Designing a nanobody against a DUF493 protein

The target, a DUF493 domain-containing protein from Bacteroidota, poses a problem of mixed chemistry. Its site interleaves oily side chains with polar loops and backbone, so a binder must cover the former without stranding the latter away from water. All structures and binding effects here are computed, and only experiments could confirm them.

Target sequence: MEPSQFRDLLNENNAWPSVYMFKFICPSDASTIAEVKGLFQGEISDLVMRDSSNGNYVSITIKTRVHDAGEVITYYEKASHIKGLMAL

Starting nanobody: QVQLQESGGGLVQAGGSLRLSCAASGTISSINTMGWYRQAPGKERELVASITRHGAIKYADSVKGRFTISRDNAKNTVYLQMNSLKPEDTAVYYCAVLVLLDLDSFEPKEYWGQGTQVTVSS

Backbone model:
């Protein structure tokens, strides 16, 4: 998917500003979890974590207020540089 | 299981272009990341380009400005447009995808294609 296609989908499915929900999967590793939280720098409205059945991974659900589709895209782009992190 | 079908490789003169395609099929719940890797004889396999489901793109420095990755989510297909090809680009090119198949363990799975030969003659 091209970035412009994702922007269009975000705009079609959301009204801005809004609380947007991000969901990530990463290794169950304190430094990686800290990197994910650090992307949001005190902007987090809600944080929920759930361990995988075997304990090797964690799902991280973060809700934060975003002002437009560009902000969502920027979060996903920054997240893409975190080793082992999968954005859902 | 996910199956990958690569196409578009071949022989081309330096300065030419090729377009690689890779279609994913099978038990697909969600393909997160799709990408292209290459391996030249005697070298390690290296990332050429990758694209996430949200459109985040990475390129190897050696191909920036010459190669373009794109994906068609409706067809579960990733493309690599290769322009201004050089003899150094000669390699077997592999399609790879990252999938989350198990929602209880969250274990990611990598699937790889068989590879397609790209040969750039001087």
């Amino acid at each position: 998917m091209e970035p412009s296609q994702f922007r269009d989908l975000l705009n079609e499915n959301n009204a801005w500003p809004s609380v947007y929900m991000f969901k990530f999967i990463c290794p169950s590793d304190a430094s990686t979890i800290a990197e994910v939280k650090g992307l949001f720098q005190g902007e987090i409205s809600d944080l929920v974590m759930r361990d995988s059945s075997n304990g090797n991974y964690v799902s991280i659900t973060i809700k934060t207020r975003v002002h437009d589709a560009g902000e969502v895209i920027t979060y996903y782009e920054k997240a893409s540089h975190i080793k082992g992190l999968m954005a859902l | 299981q996910v199956q990958l079908q690569e196409s578009g490789g071949g022989l081309v003169q330096a300065g030419g272009s090729l377009r690689l395609s890779c279609a994913a099929s099978g038990t697909i719940s969600s393909i997160n990341t799709m990408g292209w890797y290459r391996q030249a004889p005697g070298k390690e396999r290296e990332l050429v380009a990758s694209i996430t489901r949200h459109g985040a793109i990475k390129y190897a420095d050696s191909v920036k400005g010459r190669f373009t990755i794109s994906r068609d989510n409706a067809k579960n297909t990733v493309y690599l447009q290769m322009n201004s090809l050089k003899p150094e680009d000669t390699a077997v090119y592999y399609c790879a995808v990252l999938v989350l198949l198990d929602l209880d363990s969250f274990e990611p799975k990598e699937y790889w294609g068989q590879g397609t030969q790209v040969t750039v003659s001087s």

Numbering is sequential along each chain. Initially, the binder's CDR1 and CDR2 loops meet the target's last residues and nearby helices, while CDR3 reaches across to its strands. Each mutant is built from and compared with the reference, the best design so far. All substitutions are in the binder.

Would E to M at position 107 hurt the binder's grip? Prediction: yes, it greatly weakens binding. E107 in CDR3 lies against target Y57, but the mutant cannot be placed reliably on the target. Methionine keeps the length and drops the charge, suggesting that the carboxylate matters in a way this contact does not reveal.

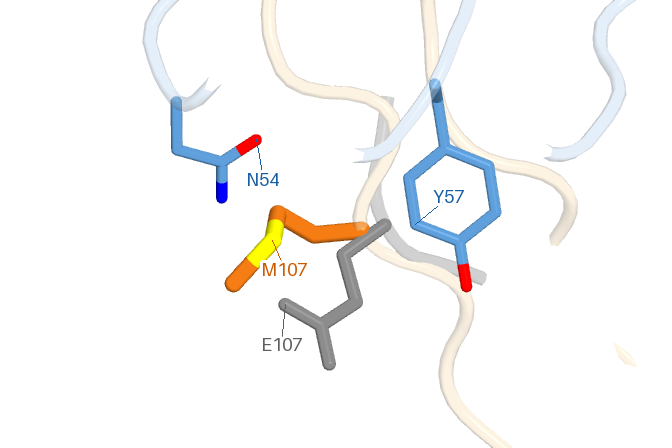
E to M at position 107, overlaid on the reference pose near target N54 and Y57, with the old side chain gray, the new one orange and the target's residues blue. The close-ups each come from a single predicted structure, whose polar contacts are dashed; the text goes by what most predictions agree on, which may be fewer bonds.

Does F to S at position 106 lose or gain affinity? Prediction: it loses affinity. This CDR3 ring covers target I25, R50, S52, Y57, V58 and S59, whereas serine reaches only I25. Binder E107 gains a hydrogen bond to target S52, but binder D104 loses its backbone pairing with target S53. Serine is probably too small to cover the strands.

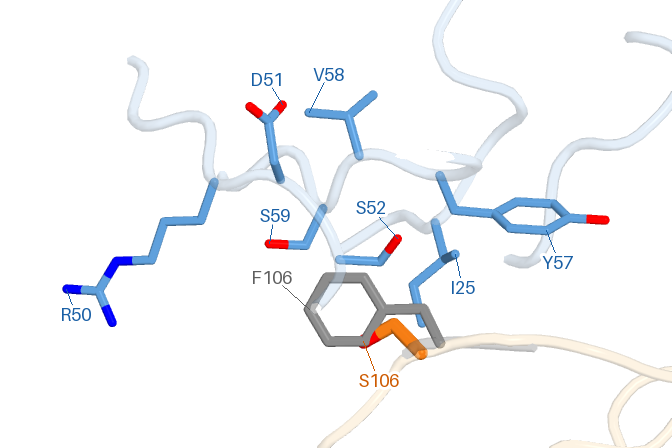
F to S at position 106, with target I25, R50, S52, Y57 and S59.

What would you expect from P to Q at position 108? Prediction: stronger binding. Proline rests on target Y57, while glutamine turns to target M86, and binder E107 also leaves Y57. The longer side chain or freer backbone may let CDR3 settle more comfortably. This mutant becomes the reference.

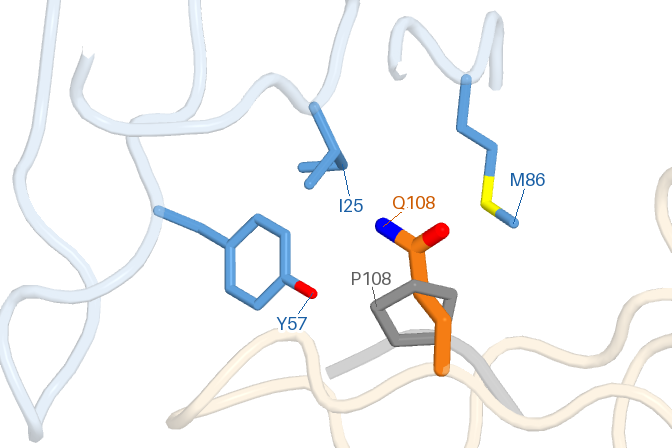
P to Q at position 108, with target I25, Y57 and M86.

Would R to Y at position 53, K to T at position 58 and Q to Y at position 108 together hurt binding? Prediction: yes, severely. In the reference, CDR2's R53 touches target L88, its K58 hydrogen-bonds to the backbone of target S80 and touches H81, and Q108 meets target M86. The mutant has no dependable pose. Bulky rings or lysine's lost reach could be responsible, but these cannot be separated.

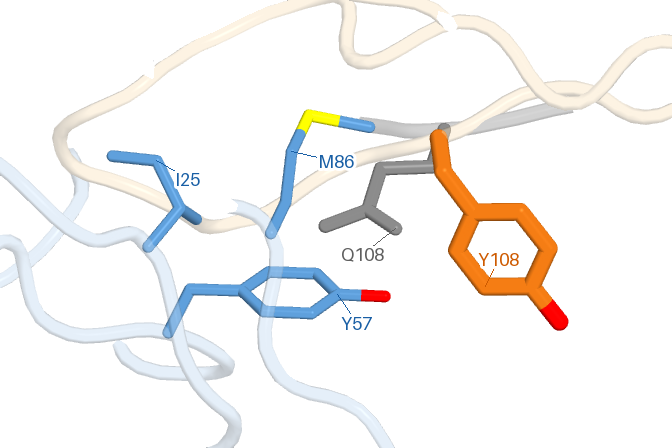
Q to Y at position 108, overlaid on the reference pose near target I25, Y57 and M86.

Is affinity lost or gained with L to P at position 98? Prediction: much is lost. Leucine, at the base of CDR3, touches target M86, while proline makes no lasting contact. Binder K58 also leaves target H81, and binder D104 loses a hydrogen bond to target S53. Proline lacks a backbone NH and may distort the whole loop.

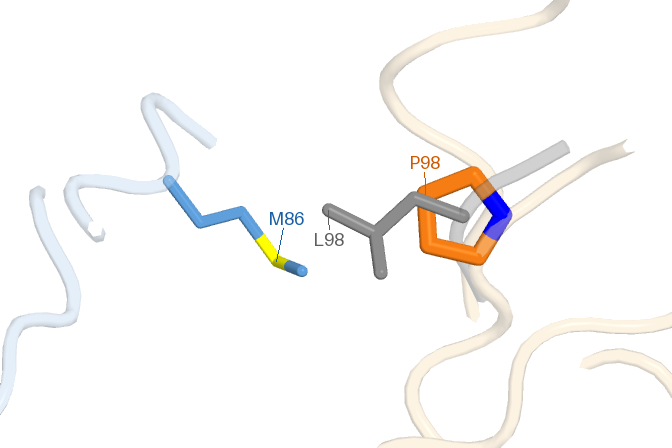
L to P at position 98, with target M86.

What should follow from A to V at position 56? Prediction: tighter binding. This CDR2 alanine touches target E77, and valine reaches Y76 too, plausibly filling space against the helix. Binder K58 shifts from target H81 toward S80, and framework R71 gains a backbone hydrogen bond with target M1. The reference now includes V56.

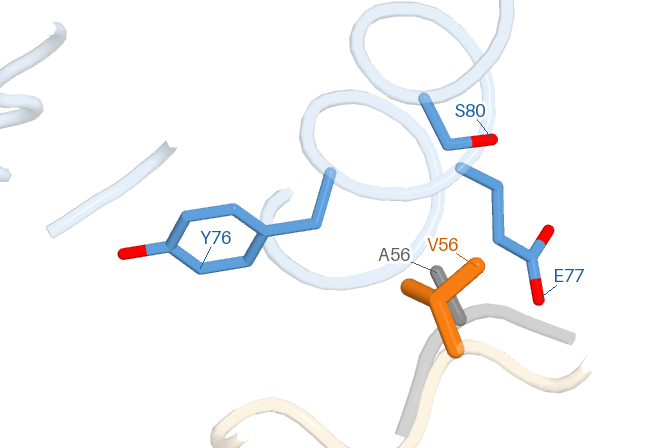
A to V at position 56, with target Y76, E77 and S80.

Would the grip suffer from I to L at position 57, L to F at position 100 and E to S at position 107? Prediction: yes, greatly. Binder residue 57 still touches target P3. In CDR3, F100 adds target I25 to leucine's contacts with M86 and L88, and binder F106 picks up target R50. However, S107 loses the hydrogen bond that E107 now makes to target N54. That loss is a suspect, given the earlier methionine result, though the new ring could also crowd the interface.

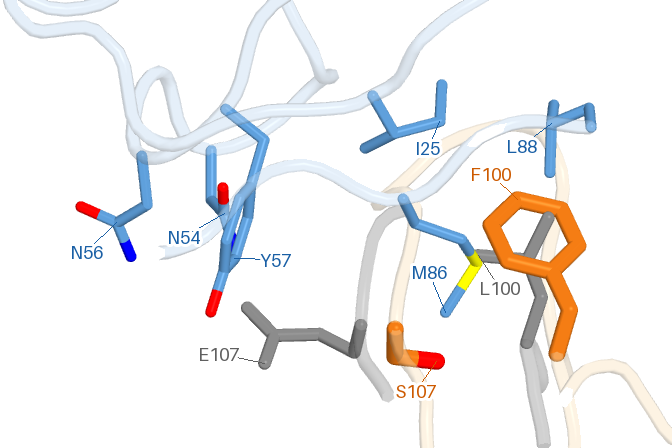
L to F at position 100 and E to S at position 107, with target I25, N54, M86 and L88.

Do R to I at position 53, L to R at position 98 and K to G at position 109 lose or gain affinity? Prediction: neither, so the reference stays. I53 keeps the contact with target L88, R98 only grazes target M86, and CDR3 residue 109 has no stable contact in either form. Binder K58 loses its packing against target S80. Unless effects cancel, close contact from position 98 is dispensable, which supports a backbone explanation for the proline result.

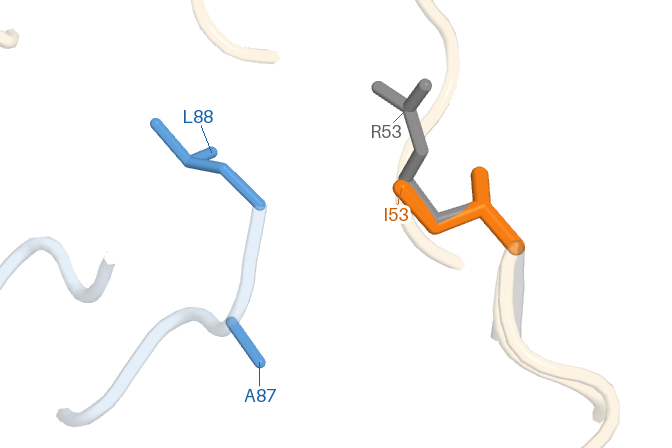
R to I at position 53, with target A87 and L88.

What would L to M at position 100 do? Prediction: binding weakens. Methionine keeps target M86 and L88 and adds I25, while binder R71 gains contact with target M1. These contacts do not explain the decline. Perhaps branched leucine fits the nonpolar patch better than a more flexible chain.

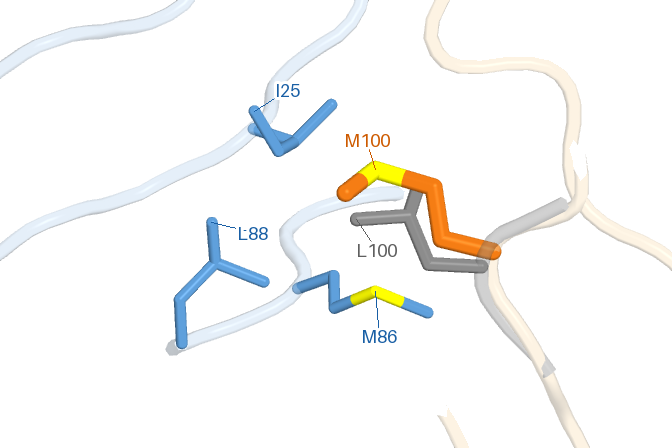
L to M at position 100, with target I25, M86 and L88.

Would I to S at position 57 loosen the binder's hold? Prediction: no, binding holds about steady. This CDR2 isoleucine touches target P3 and serine does not, so the contact appears to contribute little. The reference keeps isoleucine.

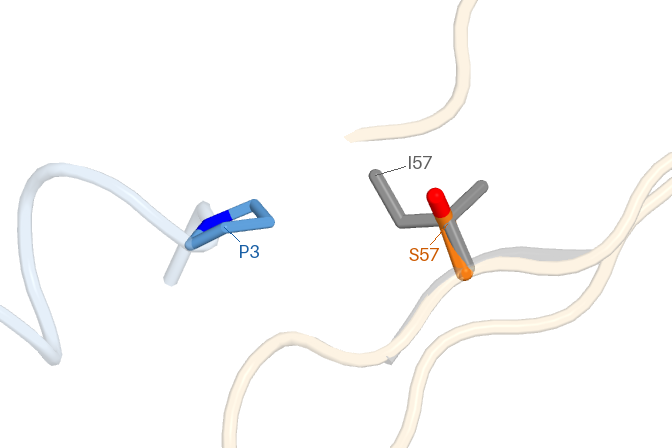
I to S at position 57, with target P3.

Does affinity fall or rise with H to F at position 54? Prediction: it falls sharply. Both rings sit among target F6, Y76, A87 and L88, but only the CDR2 histidine hydrogen-bonds to the backbone of L88. Binder L100 gains target I25, to no avail. Phenylalanine probably leaves a polar backbone group covered without a partner, a cost even in an oily pocket.

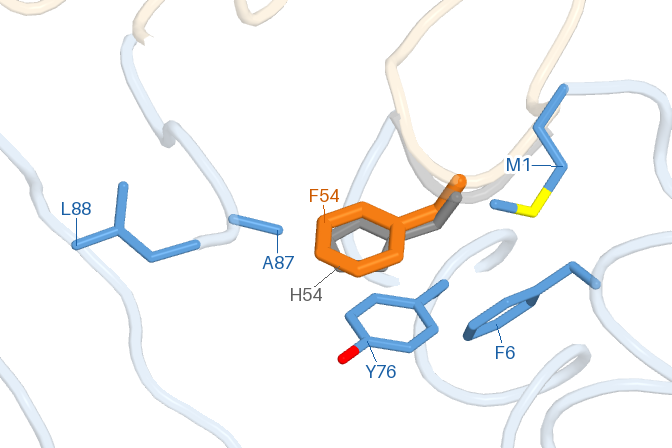
H to F at position 54, with target F6, Y76, A87 and L88.

What would you expect from R to I at position 53, G to A at position 55 and E to D at position 110? Prediction: stronger binding. I53 maintains contact with target L88. Glycine 55 in CDR2 only brushes target M1 and P3, whereas alanine settles against P3. CDR3 residue 110 stays clear of the target, and binder K58 loses its packing against target S80. The added methyl is a plausible contributor, but no substitution is isolated. All three pass into the reference.

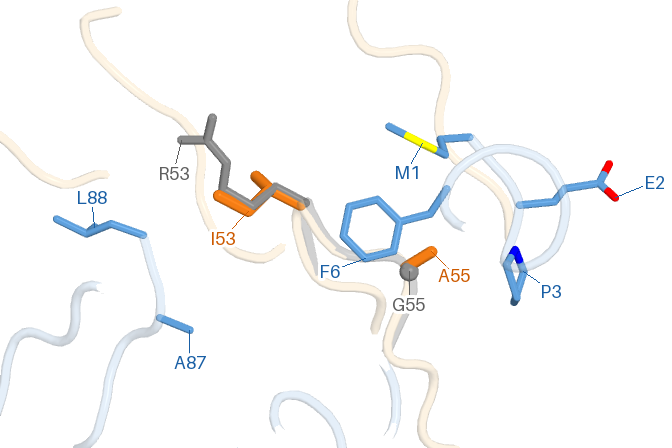
G to A at position 55 and R to I at position 53, with target M1, P3, A87 and L88.

Would I to M at position 53, S to N at position 105 and F to W at position 106 harm binding? Prediction: yes, it weakens. M53 still meets target L88. In CDR3, N105 hydrogen-bonds to the backbone of target S53 and N54, which serine only skims. W106 adds target R50, D51 and V58 to phenylalanine's contacts. This richer interface does not account for the loss, though accommodating larger side chains might strain the loop.

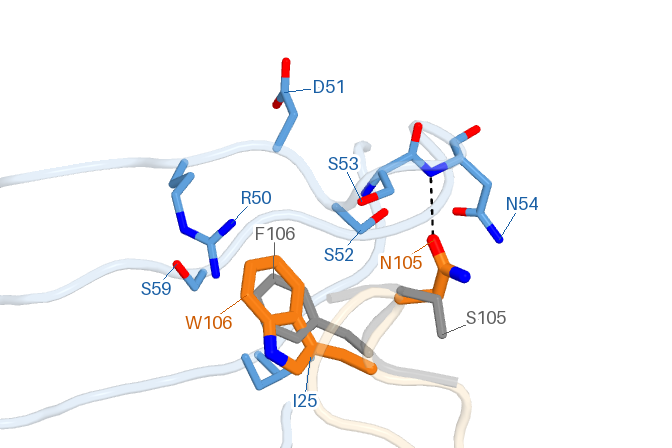
F to W at position 106 and S to N at position 105, with target I25, R50, D51, S53 and N54.

Does L to R at position 100 cost or add affinity? Prediction: it costs affinity. Arginine keeps target L88 but loses M86. A charged group likely suits this patch poorly, and since methionine also fares worse, shape seems to matter alongside oiliness.

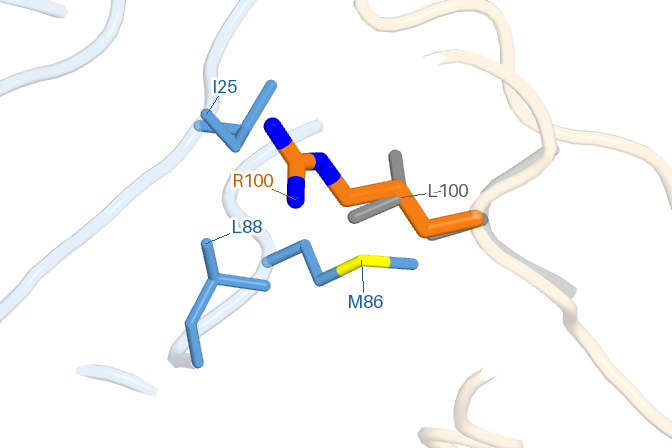
L to R at position 100, with target I25, M86 and L88.

What should come of I to D at position 53, K to Q at position 58 and S to Y at position 105? Prediction: far weaker binding. No trustworthy pose emerges. The substitutions put a negative charge where isoleucine meets target L88, replace the lysine bonded to target S80, and add bulk beside the target's S52 to N54 loop. Any of these could be responsible.

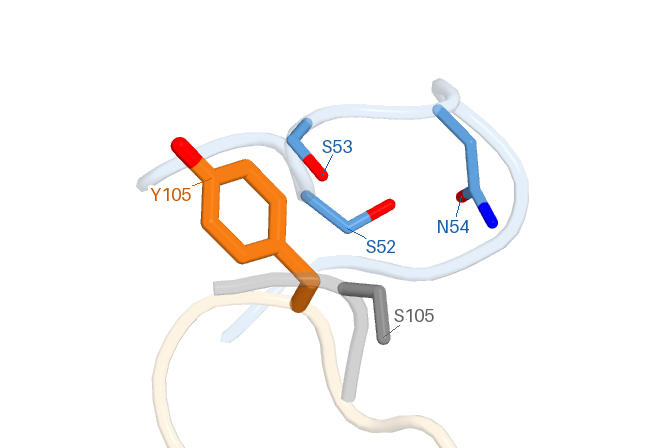
S to Y at position 105, overlaid on the reference pose near target S52, S53 and N54.

Would V to T at position 56, L to V at position 98 and Q to V at position 108 hurt the grip? Prediction: yes, it loosens. T56 keeps target E77 but loses Y76. V98 scarcely reaches target M86, although V108 still touches it. Binder L100 slides from target M86 toward I25, and E107 loses its bond to target N54. Swapping a methyl for a hydroxyl at position 56 may undo valine's benefit, but CDR3 changes too.

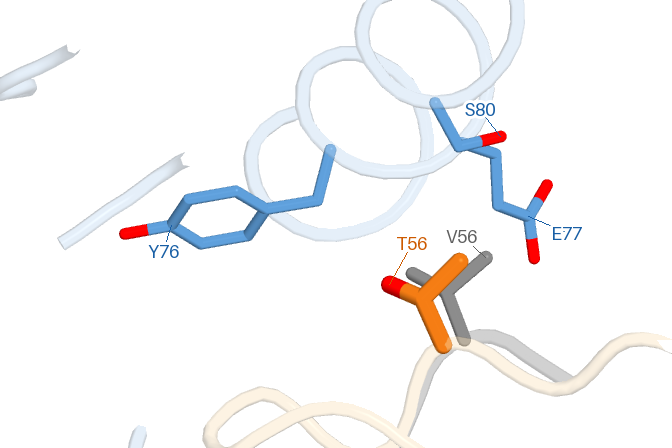
V to T at position 56, with target Y76, E77 and S80.

Is affinity lost or gained with I to S at position 53, F to L at position 106 and Q to P at position 108? Prediction: a great deal is lost. S53 in the binder leaves target L88 and only grazes M1 and A87. L106 keeps target I25, S52 and S59 but loses Y57. P108 returns from target M86 to Y57, and binder E107 trades its bond to target N54 for contact with Y57. Reversing an earlier gain while shrinking other side chains plausibly compounds the damage.

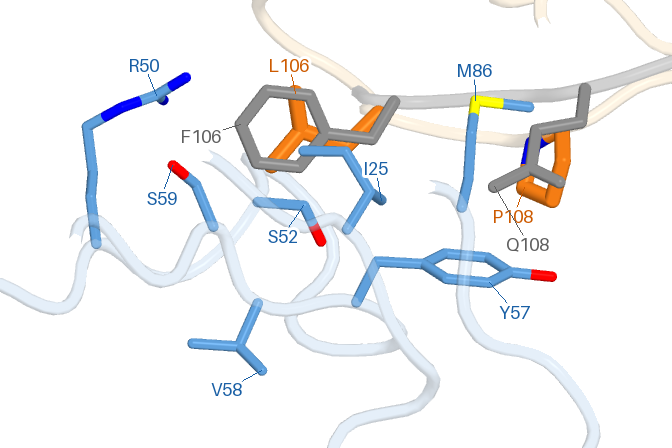
F to L at position 106 and Q to P at position 108, with target I25, S52, Y57, S59 and M86.

The best design overall carries I53, A55, V56, Q108 and D110. It has a confidently modelled interface and is predicted to bind far better than the start.

Final nanobody: QVQLQESGGGLVQAGGSLRLSCAASGTISSINTMGWYRQAPGKERELVASITIHAVIKYADSVKGRFTISRDNAKNTVYLQMNSLKPEDTAVYYCAVLVLLDLDSFEQKDYWGQGTQVTVSS

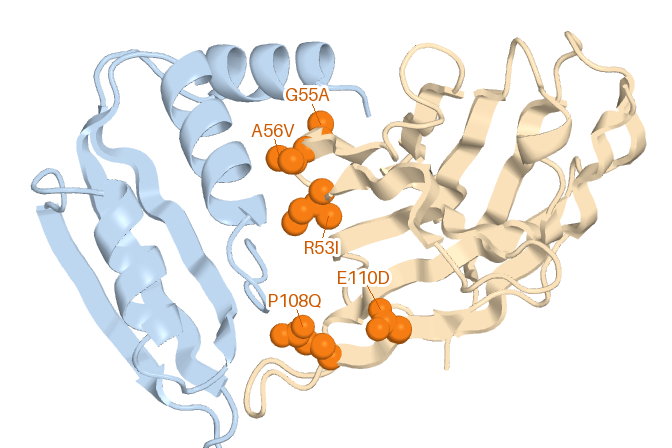
The final complex, with the target pale blue, the binder pale orange and the side chains that differ from the start as orange spheres.

The predictions favor nonpolar coverage combined with well-placed polar groups. In CDR2, binder position 54 wants histidine, which fills the pocket while hydrogen-bonding to the backbone of target L88 and, in the final model, to Y76. Valine suits position 56 against target Y76 and E77. I53 and A55 are favored as part of a set, and K58 retains its bond to target S80, though it is never varied alone. Position 57 tolerates serine.

In CDR3, the predictions favor leucine at 100 over target M86 and L88, phenylalanine at 106 across the strands, glutamate at 107 near target N54, and glutamine over proline at 108. They argue against proline at 98, methionine or arginine at 100, a small side chain at 106, and replacing H54 or E107 with a purely nonpolar residue. Extra contacts alone are a poor guide, since several mutants touch more of the target yet are predicted to bind less well.